# Fitting an antibody to PTS lactose transporter subunit IIB

The surface this antibody Fv covers has three parts: a glycine-rich loop running into a helix with exposed hydrophobic side chains, a strand with backbone available for hydrogen bonding, and an acidic loop. It belongs to PTS lactose transporter subunit IIB from Eubacteriales.

Target: MKTIMTVCGTGLGSSFVVEMNIRGLLGKWGLSDQYQTIHGAVYEVNENDADYFVVAKDLEDIMRGFPNLVILNSIIDEEELEEKLYKALNGE

Starting binder: VH: QITLKESGPTLVKPTQTLTLTCTFSGFSVSTLGMRASWIRQPPGKALEWLASIGYRDYKHNNPSLKSRLTVTKDTSKNQVVLTMTNMDPVDTATYYCARIHQSGESSNGFDIWGQGTLVTVSS VL: DIQMTQSPSSLSTSVGDRVTITCRASQDILIVLAWYQQKPGKAPKLLIYAAKFLASGVASRFSGSGSGTDFTFTISSLQPEDVATYFCQQSYDYPYTFGQGTKLEIK

A model of the two together, with the target as the first chain:
């Protein structure tokens, strides 16, 4: 079971929204039982907490070096998320 | 099944320090993505969030009460503890512990609550 | 702080009626809004999370909608057991805040 973690700056609201959208995509792809998800804030995250990290662009520098880092230009752009997450989960 | 239970004094005097304990059953306070919170409700009034503590012990206090609140976690007893200093009659309320689970089928809402404990602050 | 303004403060209507309660956030909270039911002497019960999703075990007559700042909670056909206080709550950012509640009664 692999873990995908979404991370935001504070408050947990925006990382929760991205996590929900990821759960939707995993369901669409038939991968719901292969991946677990978690959302969190940058102050509580550790690079050992997940196999994949999904963050907005403003956290790119802080999160540099985290495994399988996916950078989103917009957390509300669901097409961007679908394209980038699909590539990441398939090793692209 | 997951349950939360508040325990502590039901009567405190003004200026005293209140200590309340929330005991988790069926779920570890150390679980990745666990966030425990304390919420109070004065009789007949709205709910007020007091404080939260996350799985890596990061804490958030309501700014209106910031200096009066301390929240801690005791992983060996599977408990979260609220300490509130300088109690006043206006602090009379039912005190709840509740959790947000940040992983899996997360709701980012308070999906599990304790039964609550009424704390009366009176001479 | 994000203020949650709820309307109406009380509502009295008949069994079978459609009930609508609104909640407005003082700033954009995306969809990070929950609705709770609270009966006297009891802890709140989560009904709706993320503005529109039913919590586990919640009857399908309950629903929610909205995003941004304006949110709506609906009971499609009021039942006697739905007499309670209902309130919204945001968990988008700290401090987490609750609406003042709507007391629902049957005529």
């Amino acid at each position: 079971m692999k873990t995908i973690m979404t991370v935001c700056g504070t408050g947990l609201g925006s990382s929760f929204v991205v996590e929900m959208n990821i759960r939707g995509l995993l369901g669409k792809w038939g991968l719901s039982d292969q991946y677990q998800t978690i959302h969190g804030a940058v102050y509580e995250v550790n690079e050992n907490d997940a196999d994949y990290f999904v963050v907005a662009k403003d956290l790119e520098d802080i999160m540099r070096g985290f495994p399988n880092l996916v950078i989103l230009n917009s957390i509300i752009d669901e097409e961007e998320l679908e394209e980038k997450l699909y590539k990441a989960l398939n090793g692209e | 099944q997951i349950t939360l239970k508040e325990s502590g004094p039901t009567l405190v005097k003004p200026t005293q320090t209140l200590t309340l304990t929330c005991t988790f059953s069926g779920f570890s306070v150390s679980t990745l993505g666990m966030r425990a919170s304390w919420i109070r409700q004065p009789p007949g009034k709205a709910l007020e969030w007091l404080a939260s503590i996350g799985y890596r012990d990061y804490k958030h206090n309501n700014p209106s009460l910031k200096s009066r609140l301390t929240v801690t976690k005791d992983t060996s007893k599977n408990q979260v503890v609220l300490t509130m200093t300088n109690m006043d009659p206006v602090d009379t309320a039912t005190y709840y512990c509740a959790r947000i689970h940040q992983s899996g089928e997360s709701s980012n809402g308070f999906d599990i609550w304790g039964q609550g404990t009424l704390v009366t602050v009176s001479s | 702080d994000i203020q949650m303004t709820q309307s109406p403060s009380s509502l009295s209507t008949s069994v079978g009626d459609r009930v609508t309660i609104t909640c407005r956030a003082s700033q954009d909270i995306l969809i990070v809004l929950a609705w709770y039911q609270q009966k006297p002497g009891k802890a709140p019960k989560l009904l709706i999370y993320a503005a529109k999703f039913l919590a586990s075990g919640v009857a399908s007559r309950f629903s929610g909608s909205g995003s941004g700042t304006d949110f709506t909670f609906t009971i499609s056909s009021l039942q006697p057991e739905d007499v309670a206080t209902y309130f919204c709550q945001q968990s988008y950012d700290y401090p987490y805040t609750f609406g003042q509640g709507t007391k629902l009664e049957i005529k």

Numbering runs sequentially along each chain. Initially, the light chain covers the target from G11 to M20, while the heavy chain reaches target L12 and F16, the T37 to H39 strand, and acidic E44 and D49. Each round modifies the parent sequence, the best design so far. All structures and binding effects here are computed estimates that would need testing at the bench.

## Round 1: heavy-chain L32N + light-chain Y92S

Heavy-chain L32N + light-chain Y92S is predicted to make the binder far inferior to the parent sequence. The leucine rests against target I38, and the tyrosine against target G13. Smaller polar side chains may sacrifice that packing, but the variant cannot be placed reliably enough to tell.

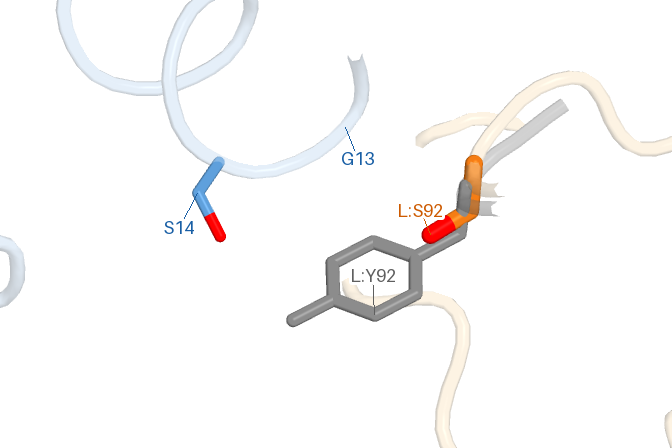
Light-chain Y92S near target G13 and S14, with the old side chain gray, the new one orange and target residues blue. Only one of the repeated predictions is pictured each time, with dashes for its possible hydrogen bonds; the discussion ignores those that don't recur across predictions.

## Round 2: heavy-chain R35Y + light-chain Y92W

With heavy-chain R35Y + light-chain Y92W present, modelled binding appears enhanced. The new tyrosine trades a salt bridge with target E44 for a hydrogen bond and packing, while still touching target L12. The tryptophan keeps the backbone hydrogen bond to target G13 and spreads its larger ring onto S14. Either added contact could help, and both replacements enter the parent sequence.

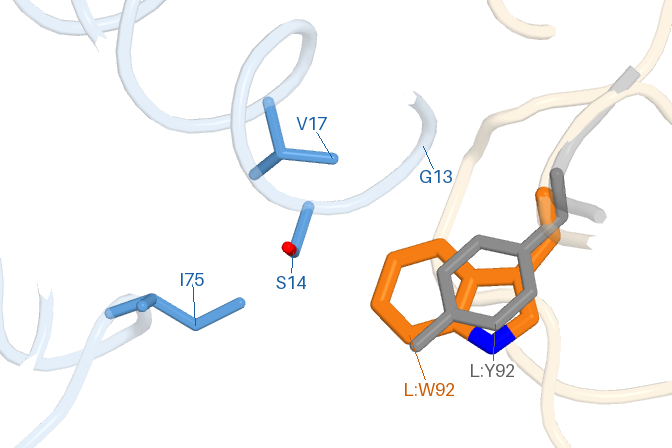
Light-chain Y92W beside target G13, S14, V17 and I75.

## Round 3: heavy-chain S106G + light-chain W92F

With heavy-chain S106G + light-chain W92F, predicted affinity falls sharply. Phenylalanine still covers target G13 but loses S14. The serine only grazes target F16, E19 and H39, and glycine makes no lasting contact, perhaps loosening CDR-H3. Neither is kept.

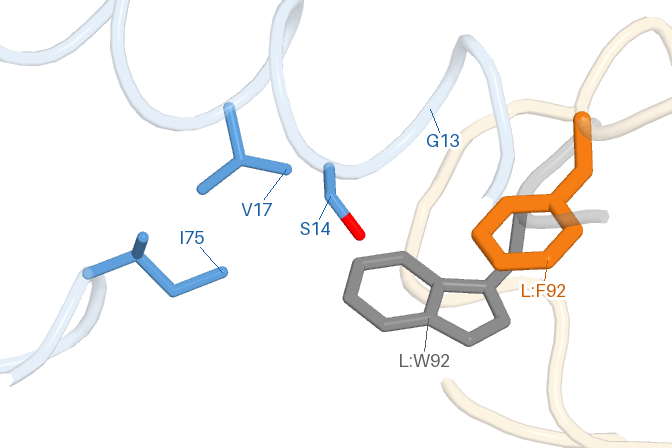
Light-chain W92F beside target G13, S14, V17 and I75.

## Round 4: heavy-chain S106I + light-chain Y49W

The prediction for heavy-chain S106I + light-chain Y49W is a setback. The framework tryptophan gains packing against target F16 and M20, while isoleucine finds no steady partner. Elsewhere, hydrogen bonds from the heavy-chain backbone to target T37 and E44 disappear, which may outweigh that gain.

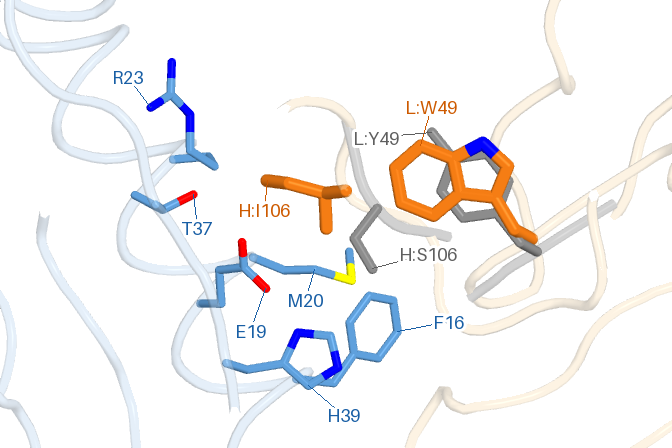
Heavy-chain S106I + light-chain Y49W around target F16, E19, M20 and H39.

## Round 5: heavy-chain I100M + Q102L

Heavy-chain I100M + Q102L brings a computed gain in affinity. Leucine gives up glutamine's side-chain hydrogen bond to target H39 but preserves the backbone bonds and the packing against target L12 and H39. Methionine just brushes target L12, whose greasy surface plausibly prefers nonpolar neighbours. Both replacements carry forward.

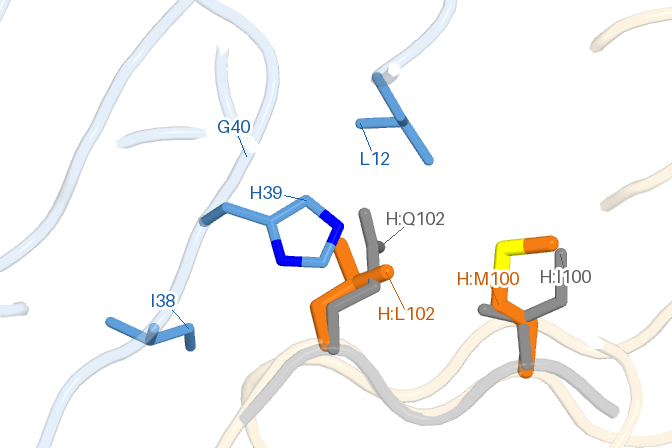
Heavy-chain I100M + Q102L near target L12 and H39.

## Round 6: heavy-chain Y58G + N108F

In this binder, heavy-chain Y58G + N108F is expected to reduce binding greatly. Glycine makes a backbone hydrogen bond to target E44 but has no ring to lay over Y43 and E44. Phenylalanine still touches target F16 and H39, yet cannot supply asparagine's hydrogen bond to the histidine. Either loss could matter.

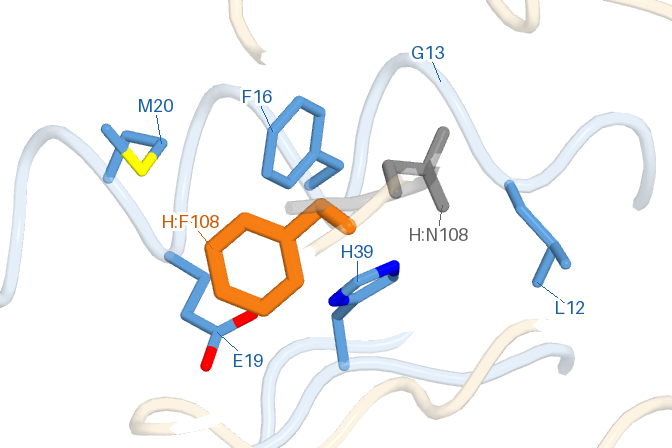
Heavy-chain N108F among target L12, F16 and H39.

## Round 7: heavy-chain L102G + light-chain W92F

Heavy-chain L102G + light-chain W92F yields a binder modelled as inferior to the parent sequence. Backbone hydrogen bonds survive at both positions, but glycine loses the packing against target L12 and H39, and phenylalanine again misses target S14. Side-chain coverage seems to count even when the backbone holds.

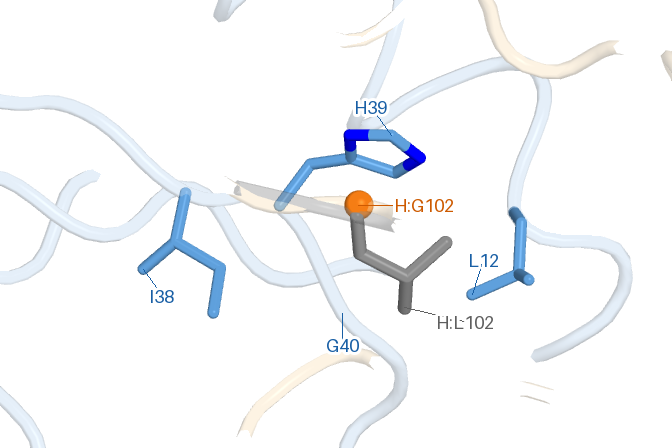
Heavy-chain L102G near target L12, I38, H39 and G40.

## Round 8: heavy-chain L102Q + light-chain A50D

In the presence of heavy-chain L102Q + light-chain A50D, predicted binding appears greatly diminished. Glutamine loses target L12 and the backbone pairing with H39. Aspartate puts a charge against target F16, probably a costly place to shed its water. Other contacts with target G11, L12 and H39 also drop away.

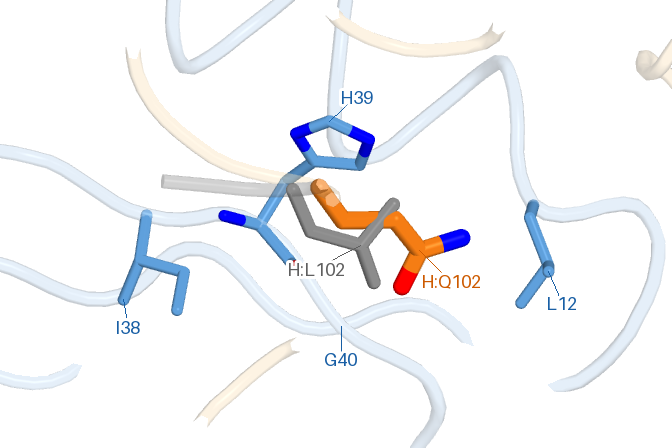
Heavy-chain L102Q near target L12, I38, H39 and G40.

## Round 9: heavy-chain G54A + Y58I

With heavy-chain G54A + Y58I, computed affinity stays about where it was. Alanine adds packing against target E44. Isoleucine covers target Y43 and E44 as tyrosine does and adds a backbone hydrogen bond to the glutamate, suggesting that a ring is optional here. The parent sequence stays unchanged.

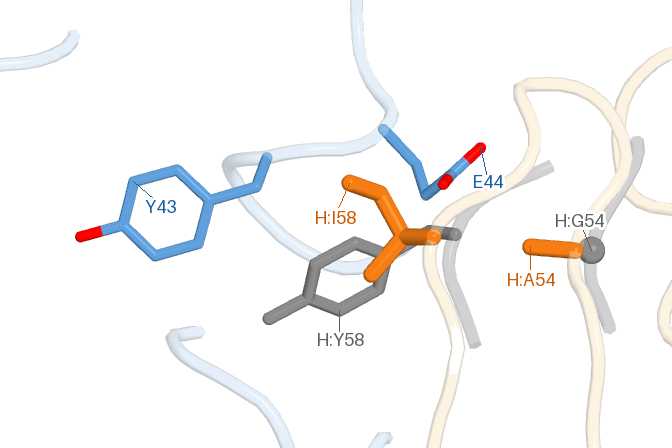
Heavy-chain G54A + Y58I beside target Y43 and E44.

## Round 10: heavy-chain L102H + light-chain A50V

Heavy-chain L102H + light-chain A50V amounts to a large predicted setback. The more polar histidine stays against target H39 but loses L12. Valine reaches target M20 as well as F16, yet packing elsewhere against target G13, H39 and E44 is lost, hinting at a shifted fit.

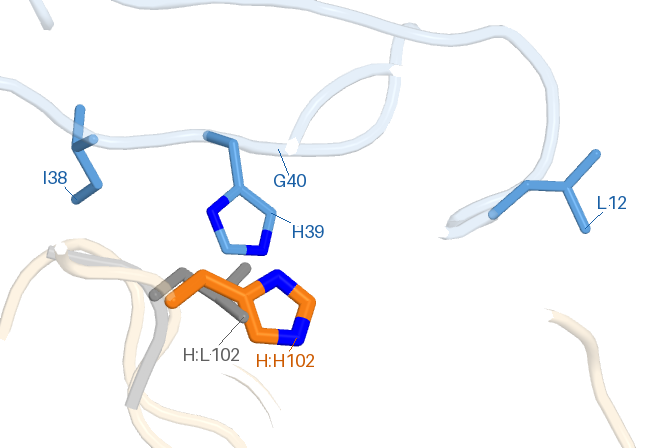
Heavy-chain L102H near target L12, I38, H39 and G40.

## Round 11: heavy-chain L102Q + light-chain W92F

The heavy-chain L102Q + light-chain W92F variant shows a loss in modelled affinity. Glutamine touches target L12 and H39 this time, with a side-chain hydrogen bond to the histidine in place of a backbone one. Phenylalanine leaves target S14 uncovered. Lost coverage, added polarity or both may be responsible.

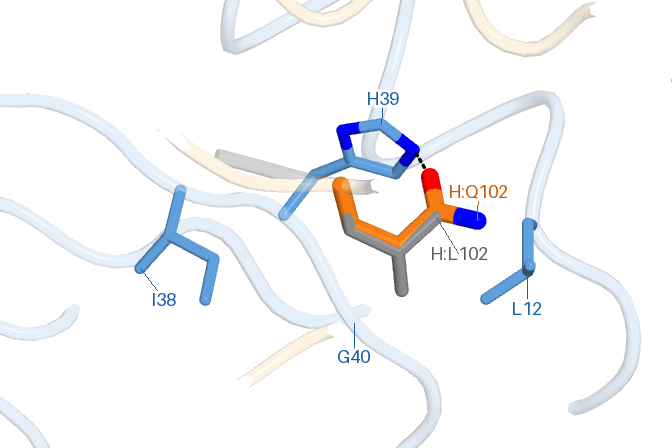
Heavy-chain L102Q alongside target L12 and H39.

## Round 12: heavy-chain N108M + light-chain S91A

Here, heavy-chain N108M + light-chain S91A reduces predicted binding. Methionine adds contact with target L12 but, like phenylalanine earlier, forfeits the hydrogen bond to target H39. Alanine grazes only target G13, where serine also skims G11 and L12. The missing hydrogen bond is a plausible cause, though it is not isolated.

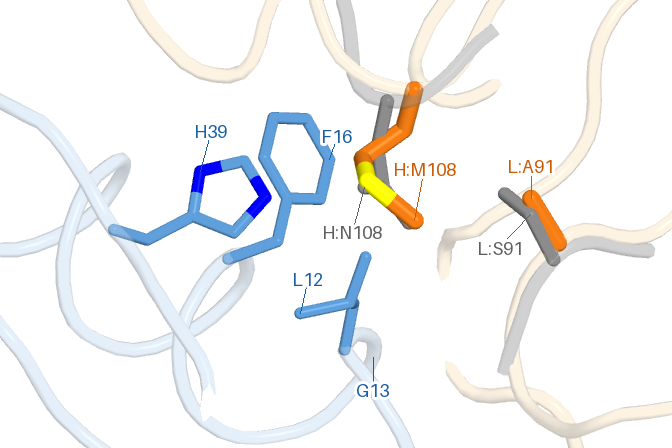
Heavy-chain N108M + light-chain S91A around target L12, G13, F16 and H39.

## Round 13: heavy-chain L32I + S106P

Heavy-chain L32I + S106P is expected to leave the binder inferior to the parent sequence. Isoleucine, branching closer to the backbone, hardly reaches target I38 and D49, where leucine sits snugly. Proline removes the hydrogen bond that the serine now makes to target E19. Neighbouring heavy-chain S107 picks up that partner, apparently without making up the difference.

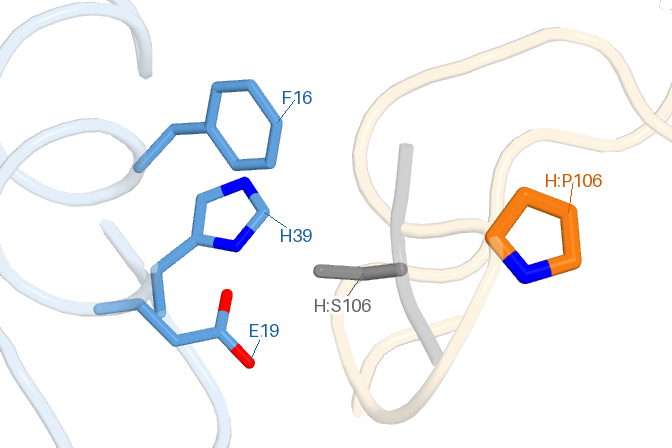
Heavy-chain S106P near target F16, E19 and H39.

## Round 14: heavy-chain S103R + S107R

With heavy-chain S103R + S107R in place, computed binding appears much diminished. Heavy-chain R103 hydrogen bonds to target Q36, and heavy-chain R107 forms a salt bridge with target E19 but approaches the target's positive R23. Heavy-chain L102 also loses its backbone bonds to target H39. Repulsion and disrupted strand pairing probably outweigh the additions.

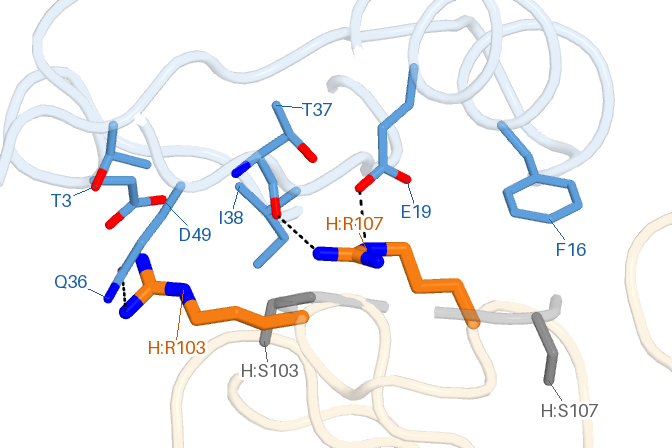
Heavy-chain S103R + S107R around target F16, E19, Q36, T37 and I38.

## Round 15: heavy-chain M100L + S107R

With heavy-chain M100L + S107R, predicted affinity drops steeply. The old side chains only brush target L12 and F16, respectively, and neither replacement holds a lasting contact. These small differences do not explain so large a fall.

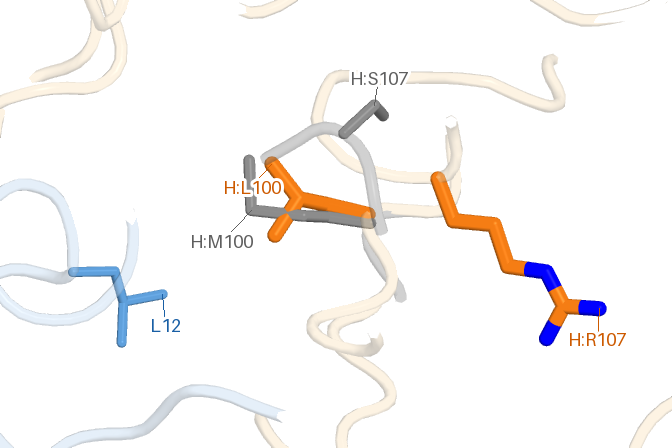
Heavy-chain M100L + S107R near target L12, with the old binder overlaid on the new pose.

## Round 16: heavy-chain H60N + H101Y

The computed result for heavy-chain H60N + H101Y is an improvement. Neither position steadily touches the target in the parent sequence or the variant, so the effect may come through loop shape. Heavy-chain Y58 gains packing against target A41 and a backbone hydrogen bond to E44, while heavy-chain S103 bonds to the backbone of target T37. Both replacements are kept.

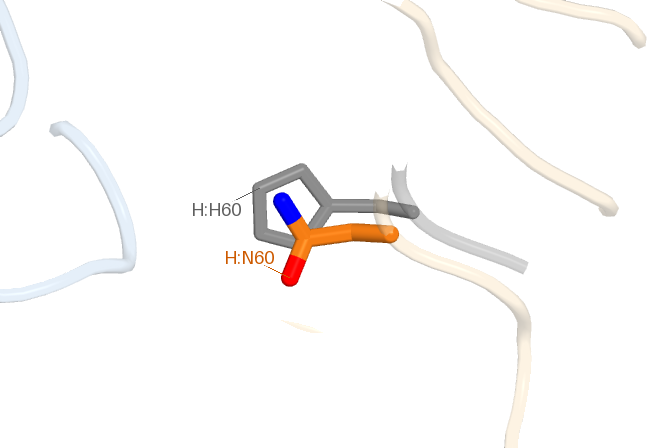
Heavy-chain H60N, with no target residue close enough to draw.

## Round 17: heavy-chain Y35R + L102S

Heavy-chain Y35R + L102S gives a predicted loss in affinity. Arginine restores the salt bridge to target E44 but lacks tyrosine's packing there. Serine bonds to the backbone of target H39 without reaching L12. CDR-H2 also loses backbone hydrogen bonds to target E44, so the cost may be spread across both sites. The parent sequence stands.

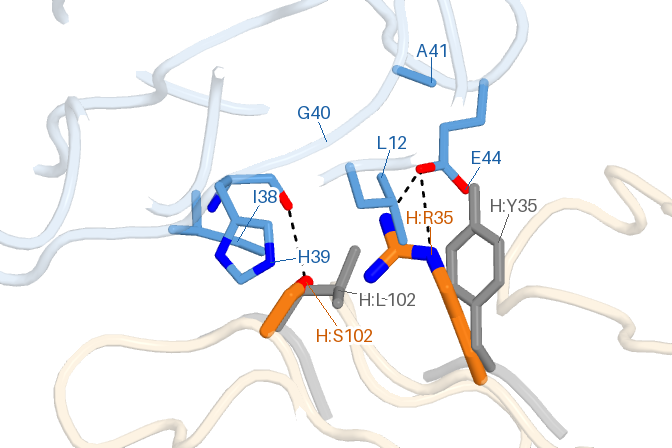
Heavy-chain Y35R + L102S around target L12, H39 and E44.

## The resulting design and what the target wants

The best design carries heavy-chain R35Y + H60N + I100M + H101Y + Q102L and light-chain Y92W, and is predicted to bind far better than the start.

Final binder: VH: QITLKESGPTLVKPTQTLTLTCTFSGFSVSTLGMYASWIRQPPGKALEWLASIGYRDYKNNNPSLKSRLTVTKDTSKNQVVLTMTNMDPVDTATYYCARMYLSGESSNGFDIWGQGTLVTVSS VL: DIQMTQSPSSLSTSVGDRVTITCRASQDILIVLAWYQQKPGKAPKLLIYAAKFLASGVASRFSGSGSGTDFTFTISSLQPEDVATYFCQQSWDYPYTFGQGTKLEIK

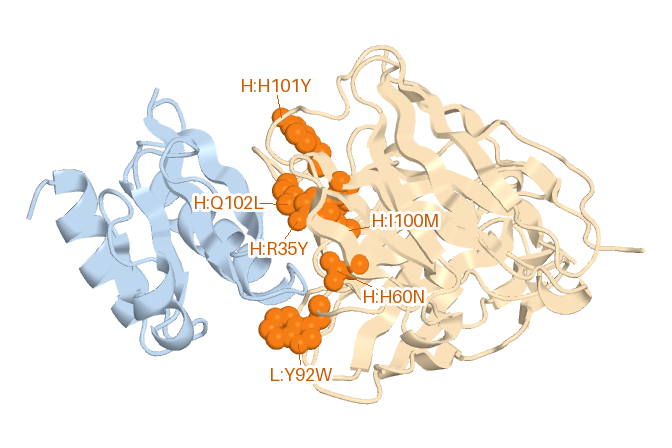
The whole final complex, with the target pale blue, the binder pale orange and side chains that differ from the start as orange spheres.

Because replacements come in pairs, individual preferences are inferences. At the centre, the predictions favor a nonpolar leucine at heavy-chain 102, covering target L12 and H39 while CDR-H3 pairs with the backbone of target T37 and H39. Nearby, they favor small polar side chains: heavy-chain N108 bonding to target H39, and heavy-chain S106 to target E19.

Around the acidic loop, they favor heavy-chain Y35 packing and hydrogen bonding against target E44, heavy-chain L32 on target I38 and D49, and a bulky side chain at heavy-chain 58. Heavy-chain R56, never varied, supplies the salt bridge to target D49. Across the interface, they favor the broad ring of light-chain W92 over target G13 and S14, and a small, neutral light-chain A50 against target F16. Heavy-chain N60, M100 and Y101 are worth retaining despite little direct contact.

The predictions argue against shrinking heavy-chain 102 or making it polar, putting aspartate against target F16, introducing arginine at heavy-chain 107, or trading the hydrogen bonds of heavy-chain 106 and 108 for nonpolar side chains.